Side-chain substitutions in a minibinder against a Clostridium Se/S carrier-like protein

The target, a putative Se/S carrier protein-like domain-containing protein from Clostridium (possibly a single domain of it), had this sequence: MKDLNVCIIAFPSTSESVNLYKVLKNKRYNVVMIQTPCTISAGCARSIEIKENDLENIINEIKTNNIEIRGIFRKALSESTRRYYYEELSF

The starting design was a 74-residue minibinder: NPDDDIDIDVFENEDGSVDIVFFFPNGDFGFAFVDLSDPDHPIATIMFATSEEAKRIIEAYLREYFGDVEIEYV

The two are predicted to dock like this:
Amino acid sequence: MKDLNVCIIAFPSTSESVNLYKVLKNKRYNVVMIQTPCTISAGCARSIEIKENDLENIINEIKTNNIEIRGIFRKALSESTRRYYYEELSF
Amino acid sequence: NPDDDIDIDVFENEDGSVDIVFFFPNGDFGFAFVDLSDPDHPIATIMFATSEEAKRIIEAYLREYFGDVEIEYV
Repeated sequence: MKDLNVCIIAFPSTSESVNLYKVLKNKRYNVVMIQTPCTISAGCARSIEIKENDLENIINEIKTNNIEIRGIFRKALSESTRRYYYEELSF
Repeated sequence: NPDDDIDIDVFENEDGSVDIVFFFPNGDFGFAFVDLSDPDHPIATIMFATSEEAKRIIEAYLREYFGDVEIEYV
């Protein structure tokens, strides 16, 4: 199976997610807005899915634009449950 | 053409509902969610808009694209 090589960025509010999306779109990153997985946040939150290869550059954009985030997670596959799960990254 | 300058991105969710992000030339932006579980009676929620003018334009867009849509606000 091909690795997904994706991370998701979770936010304390939807307006922060749209703000970062605008910045990344303007810099031509290939990013997608998604509903935050329930294992990360209950409710109707929104997140941004990014390519893992872009992560270092996107962390720099978050810092440069002073955008508040809840965390960054890598999508992974659990062999025991055969379900996807999200692993919070340190940065 | 002011309407041509509005940047709109649509993201379809797994259940067929859609998220719509609006970017205005003056730097305003907004976000709407459209529930299409009943396609004869779509319900849109304007989650936020950075100005009242942005909100009015989003309302007009939703009515143009979804017709007889019920619009709610957070």

The site centred on a target helix bearing T14, S15, V18, N19, Y21, K22 and K25, flanked by strand residues that included V32, M33, Q35 and R46. The binder covered it with side chains from four strands, setting phenylalanines against the nonpolar surfaces and aspartates against the positive charges of target K25 and R46. All structures and outcomes described here were computed, and none was confirmed by experiment. Each step altered the working design, meaning the best design so far, and was judged against it.

1. Owing to D9I+D19N, the complex was predicted to weaken. On the binder's first strand, D9 had formed a hydrogen bond with target Y21 and a salt bridge with target K25, while D19 on the second strand had paired with target R46. The variant could not be placed with confidence, so its contacts were unknown. Both substitutions removed a negative charge facing a positive one, a plausible cause of the decline.

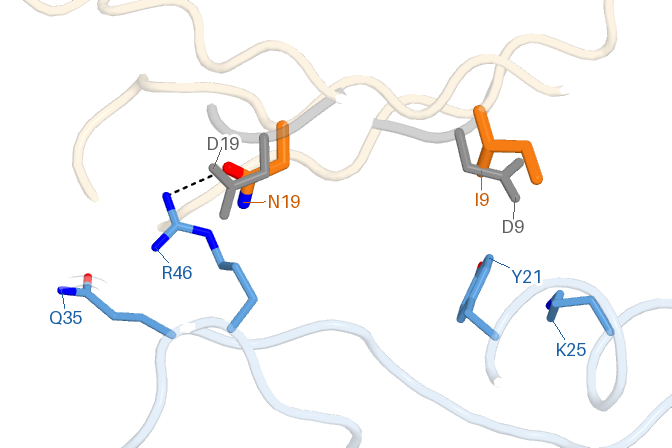
D9I+D19N beside target Y21, K25, Q35 and R46, with old side chains in gray, new ones in orange and target residues in blue. Only one of the repeated predictions is pictured each time, with dashes for its possible hydrogen bonds; the text counts only contacts that most of the models share.

2. The binder carrying D9G+D19E underperformed the working design in predicted binding. Glutamate kept the charge that had faced target R46, on a longer arm, whereas glycine left no side chain to meet target Y21 and K25 and tends to destabilize strands. No reliable binding geometry emerged, and either substitution could have been responsible.

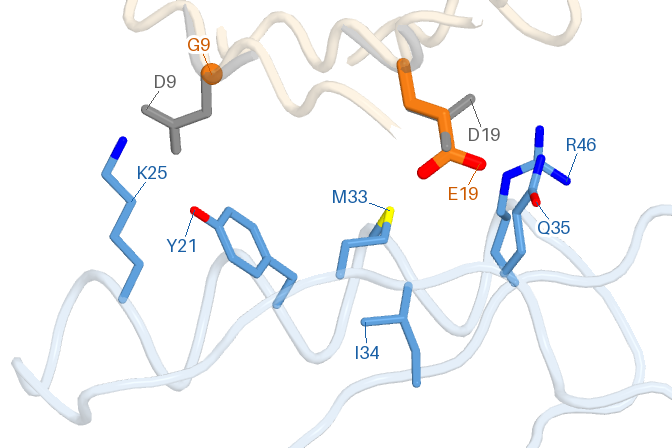
D9G+D19E overlaid on the earlier pose, near target Y21, K25, Q35 and R46.

3. The D9Q variant's computed affinity appeared lower than that of the working design. Glutamine can still form hydrogen bonds, but it is longer than aspartate and has no charge to offer target K25. Although its placement was uncertain, this lone substitution suggested that polarity was not enough at binder position 9, and that the charge or short reach of aspartate mattered.

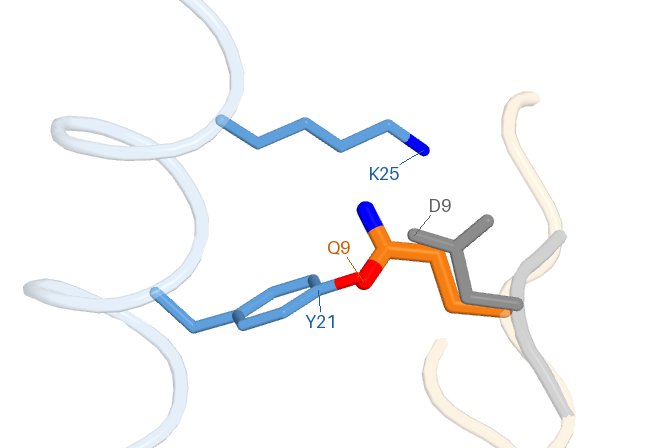
D9Q overlaid on the earlier pose, with target Y21 and K25.

4. Introduced together, F11V+F23M were about neutral for predicted binding. Binder F11, on the first strand, had rested against target Y21, V32 and M33, whereas the smaller valine only grazed M33. On the second strand, methionine kept the contacts of F23 with target Y21 and K22 but lost V18. Elsewhere, binder V21 shifted from target V18 to Y21, and binder D7 lost its salt bridge to target K25. A new backbone hydrogen bond from binder G27 to target K22, and packing of binder F29 against target N19, may have offset the losses. The pair was not kept.

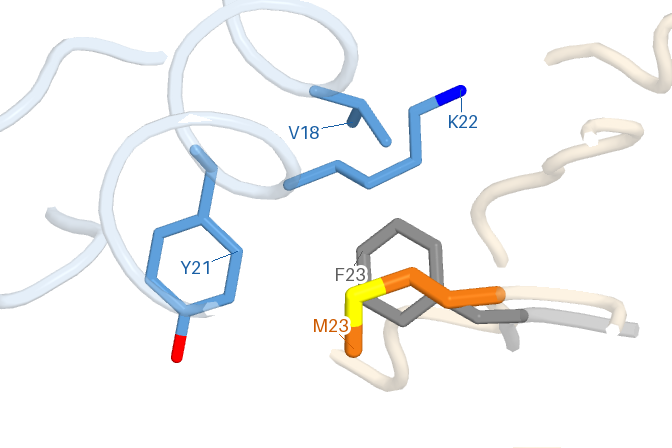
F23M with target V18, Y21 and K22.

5. With F48E, the modelled complex stayed about as strong as before. On the binder's fourth strand, F48 had lain across target T14, S15 and V18, and glutamate traded that packing for a hydrogen bond to S15. This partly polar end of the site apparently did not require an aromatic ring. The working design remained unchanged.

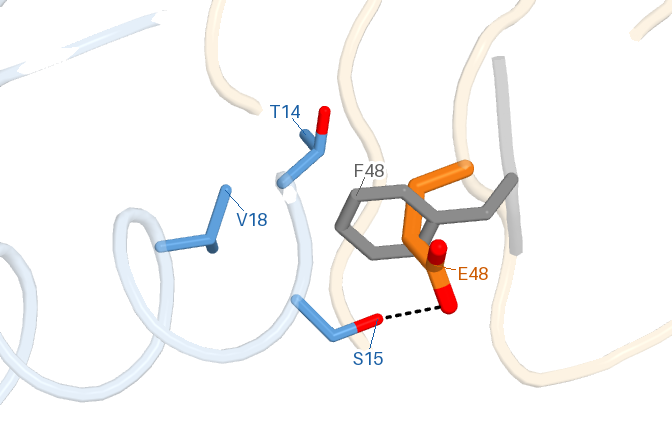
F48E with target T14, S15 and V18.

6. Carrying D7Q+F33Y, the binder fell short of the working design in predicted binding. D7 on its first strand had formed a salt bridge with target K25, while F33 on its third had only brushed target Q35 and R46. Losing the charge or accommodating the new hydroxyl might have been costly, but there was no trustworthy structure to distinguish the two.

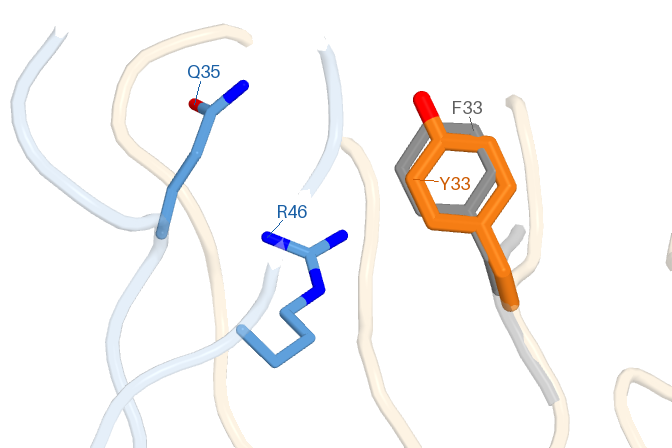
F33Y with target Q35 and R46.

7. The predicted affinity of the D7W+F23E variant seemed lower than the working design's. Tryptophan removed the charge facing target K25, and glutamate put a carboxylate where a ring had covered target V18, Y21 and K22. The new arrangement was unresolved, but burying a charge beside nonpolar groups is generally expensive and may have contributed.

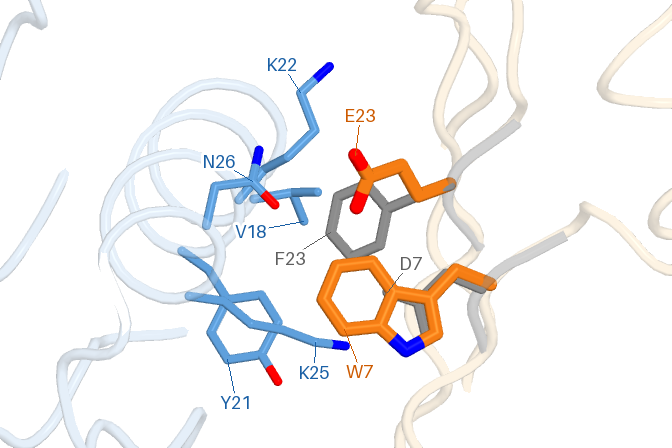
D7W+F23E among target V18, Y21, K22, K25 and N26.

8. Introduced alone, D7E made little difference to predicted binding. Glutamate preserved the salt bridge to target K25, presumably because the flexible lysine could adjust to a longer partner. Binder position 7 thus accepted either acid, and the working design retained its aspartate.

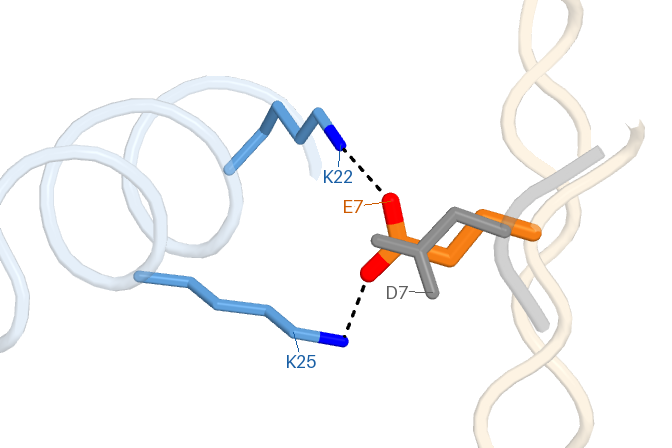
D7E with target K22 and K25.

9. As a result of F23W+F31E, the complex was expected to weaken. F31, on the binder's third strand, had contacted target T14, V18 and R46, and binder F23 had also leaned on V18. A glutamate might in principle pair with the arginine, but no dependable pose supported that. Lost nonpolar surface at binder position 31, crowding by tryptophan at 23, or both could have accounted for the result.

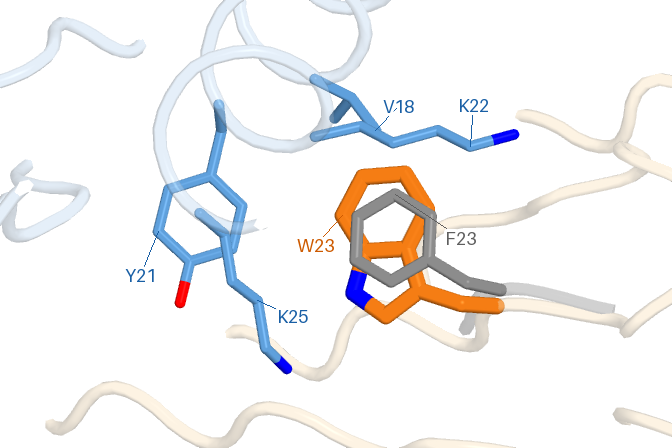
F23W overlaid on the earlier pose, with target V18, Y21, K22 and K25.

10. The binder bearing D7L+F11Y trailed the working design in computed binding. Leucine could not replace the salt bridge to target K25, and tyrosine added a hydroxyl to a ring that had sat against target Y21, V32 and M33. With the variant's position in doubt, neither change could be singled out.

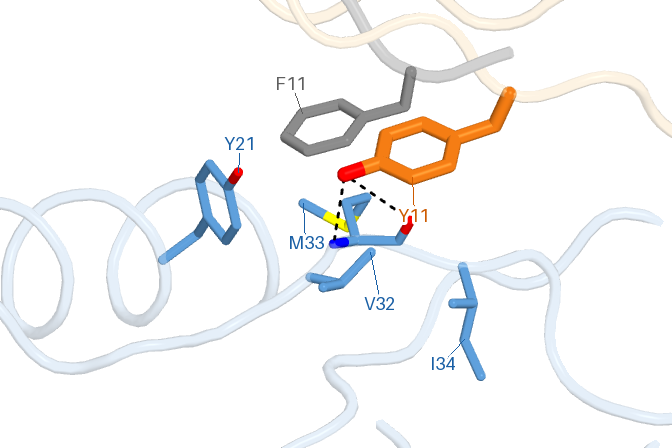
F11Y with target Y21, V32, M33 and I34.

11. For D7K+F11I, modelled affinity appeared to fall below that of the working design. Lysine reversed the charge facing target K25, probably turning attraction into repulsion. Isoleucine suits a strand but offered less surface than phenylalanine to target Y21, V32 and M33. These remained chemical inferences, since the variant had no well-defined placement.

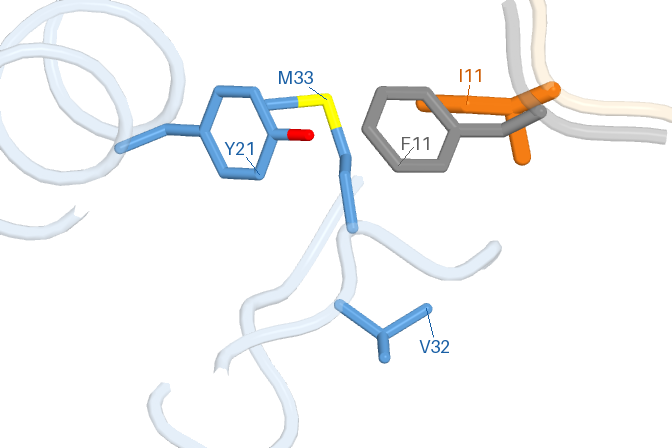
F11I with target Y21, V32 and M33.

12. Brought into the binder, D9F+G27D were a setback for predicted binding. Phenylalanine could supply neither the hydrogen bond to target Y21 nor the salt bridge to K25. G27, on the binder's third strand, had made no steady target contact, though replacing a glycine can strain a backbone. The new contacts could not be established, but the result agreed with the earlier losses of D9.

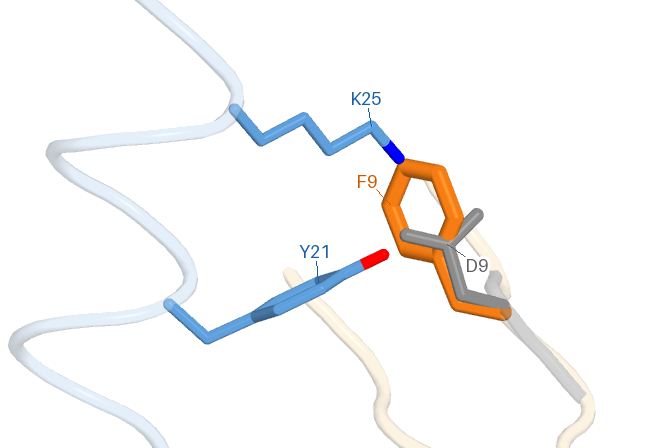
D9F overlaid on the earlier pose, with target Y21 and K25.

13. Owing to F31Y+F33V, the complex was predicted to strengthen greatly. On the binder's third strand, Y31 kept the ring's contacts with target T14, V18 and R46 and also reached target M33. Binder V33 only skimmed R46, giving up a faint contact with Q35. Tyrosine, a ring with a polar tip, plausibly suited this mixed nonpolar and charged patch, and a smaller neighbour may have given it room. Neither was tested alone, so the credit belonged to the pair, and both entered the working design.

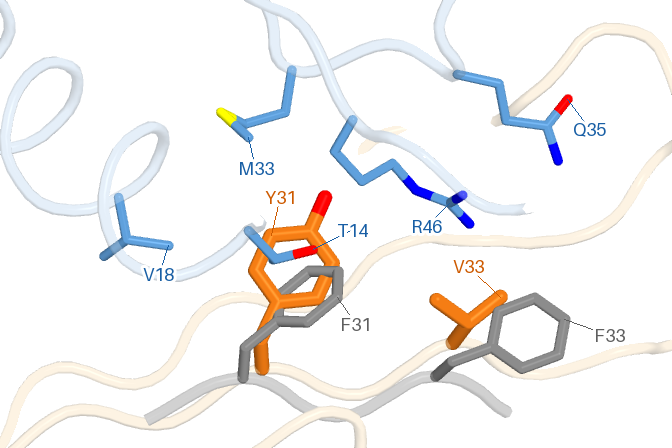
F31Y+F33V among target T14, V18, M33, Q35 and R46.

14. With F11R+N13M, the binder fell far behind the new working design in predicted binding. Both positions lay on its first strand, where F11 had covered target Y21, V32 and M33 and N13 had touched target Q35. No convincing pose was found. A charged arginine on that largely nonpolar patch seemed the likelier problem, although methionine could have shared the blame.

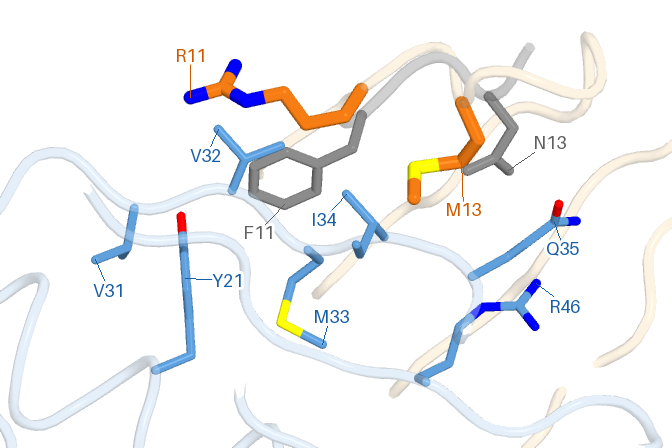
F11R+N13M overlaid on the earlier pose, near target Y21, V32, M33 and Q35.

15. The F23Y+M47N variant's expected affinity was much lower than the working design's. Binder F23 had fitted against target V18, Y21 and K22, while M47 on the fourth strand had lightly touched target T14 and C44. Both replacements were more polar, which might have hindered burial or unsettled the binder's own sheet. The variant could not be positioned reliably, and the old contacts alone did not explain so large a drop.

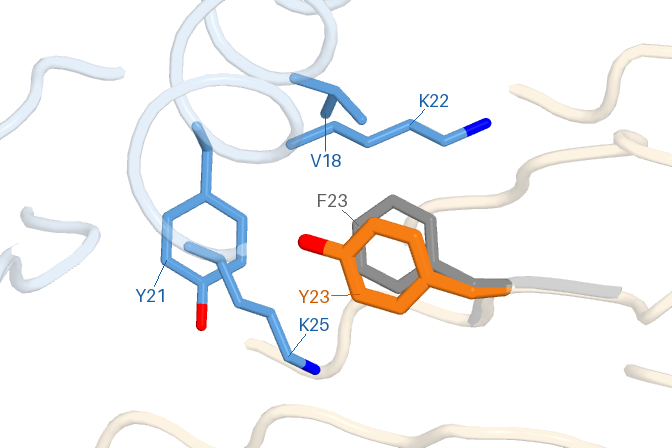
F23Y overlaid on the earlier pose, with target V18, Y21, K22 and K25.

16. Introduced by itself, F23E was a large setback for predicted binding. Its contacts were uncertain, but the nearby target lysines evidently did not make an acid welcome at binder position 23. The likely need was for nonpolar surface against target V18, Y21 and the hydrocarbon stem of K22, consistent with the tolerance of methionine in step 4.

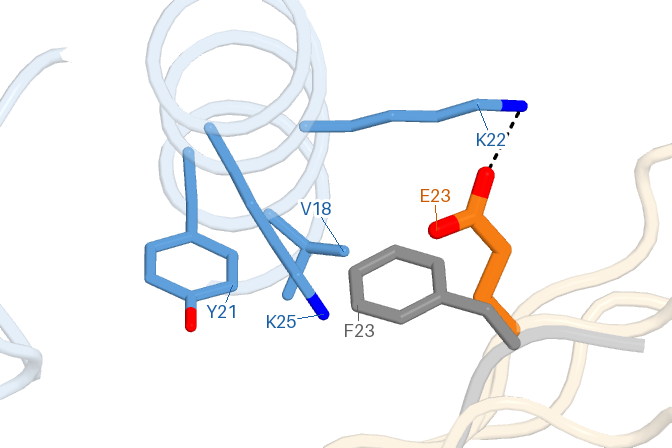
F23E with target V18, Y21, K22 and K25.

17. Through F48L, the modelled complex became much stronger. Leucine stayed against target T14 and S15 but lacked the ring's contact with V18. The adjacent binder M47 settled against target C44, while binder N13 and D19 lost their packing with target Q35 and R46, respectively. These shifts did not clearly explain the gain, although a compact nonpolar side chain may have let the fourth strand sit more comfortably. F48L was carried forward.

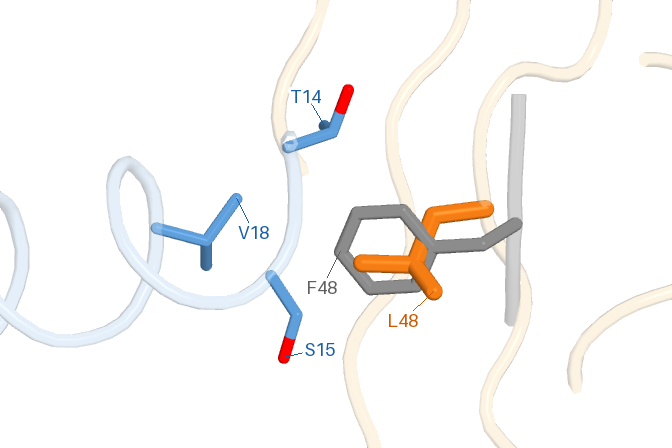
F48L with target T14, S15 and V18.

18. The binder carrying D3F+F29H outperformed the working design in predicted binding. Position 3, in a binder loop, made no lasting target contact before or after. On the third strand, histidine rested on target V18 as phenylalanine had, while binder L48 gained contact with V18 and binder V21 lost it. A more polar ring may have suited the surroundings of target S15 and N19, but the contacts offered no firm explanation and the substitutions were not separated. Both were kept.

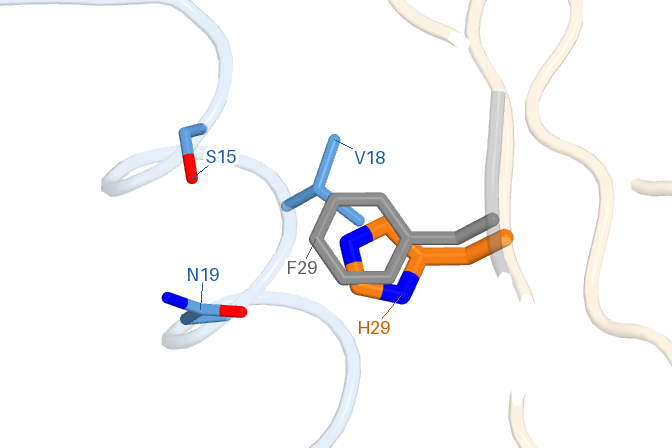
F29H with target S15, V18 and N19.

The best design overall combined D3F+F29H+F31Y+F33V+F48L. Its interface was modelled with confidence, and it was predicted to bind far better than the starting design.

Its sequence was: NPFDDIDIDVFENEDGSVDIVFFFPNGDHGYAVVDLSDPDHPIATIMLATSEEAKRIIEAYLREYFGDVEIEYV

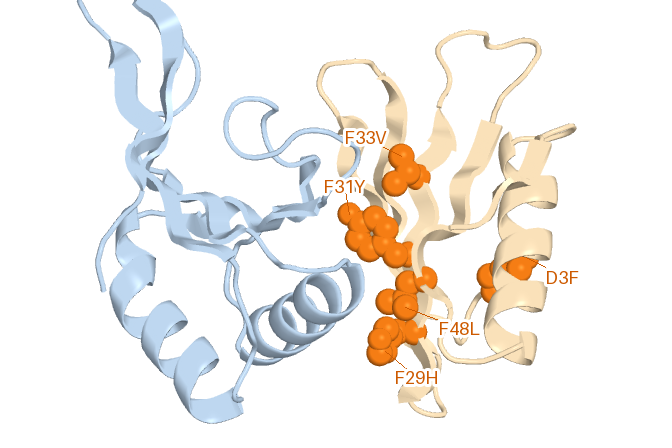
The whole final complex, with the target in pale blue, the binder in pale orange and side chains that differ from the start as orange spheres.

For this target, the predictions favored a largely aromatic binder surface bordered by acids. Binder F11 covered target Y21, V32 and M33, binder F23 covered target V18, Y21 and K22, and binder Y31 spanned target T14, V18, M33 and R46. Tyrosine at 31 was favored together with valine at 33, and histidine at 29 together with phenylalanine at 3. At binder position 48, facing target T14, S15 and V18, leucine was preferred to phenylalanine, while glutamate brought no gain. Around this core, the predictions favored binder D9 for target Y21 and K25, accepted either acid at position 7 for K25, and retained binder D19 opposite target R46, though that residue was never varied alone.

The clearest things to avoid were an acid at binder position 23 and the loss of aspartate at 9. Variants that removed the acid at 7, put a charge at 11 or 31, or enlarged the ring at 23 were also predicted to bind less well, although each carried a second substitution that may have contributed.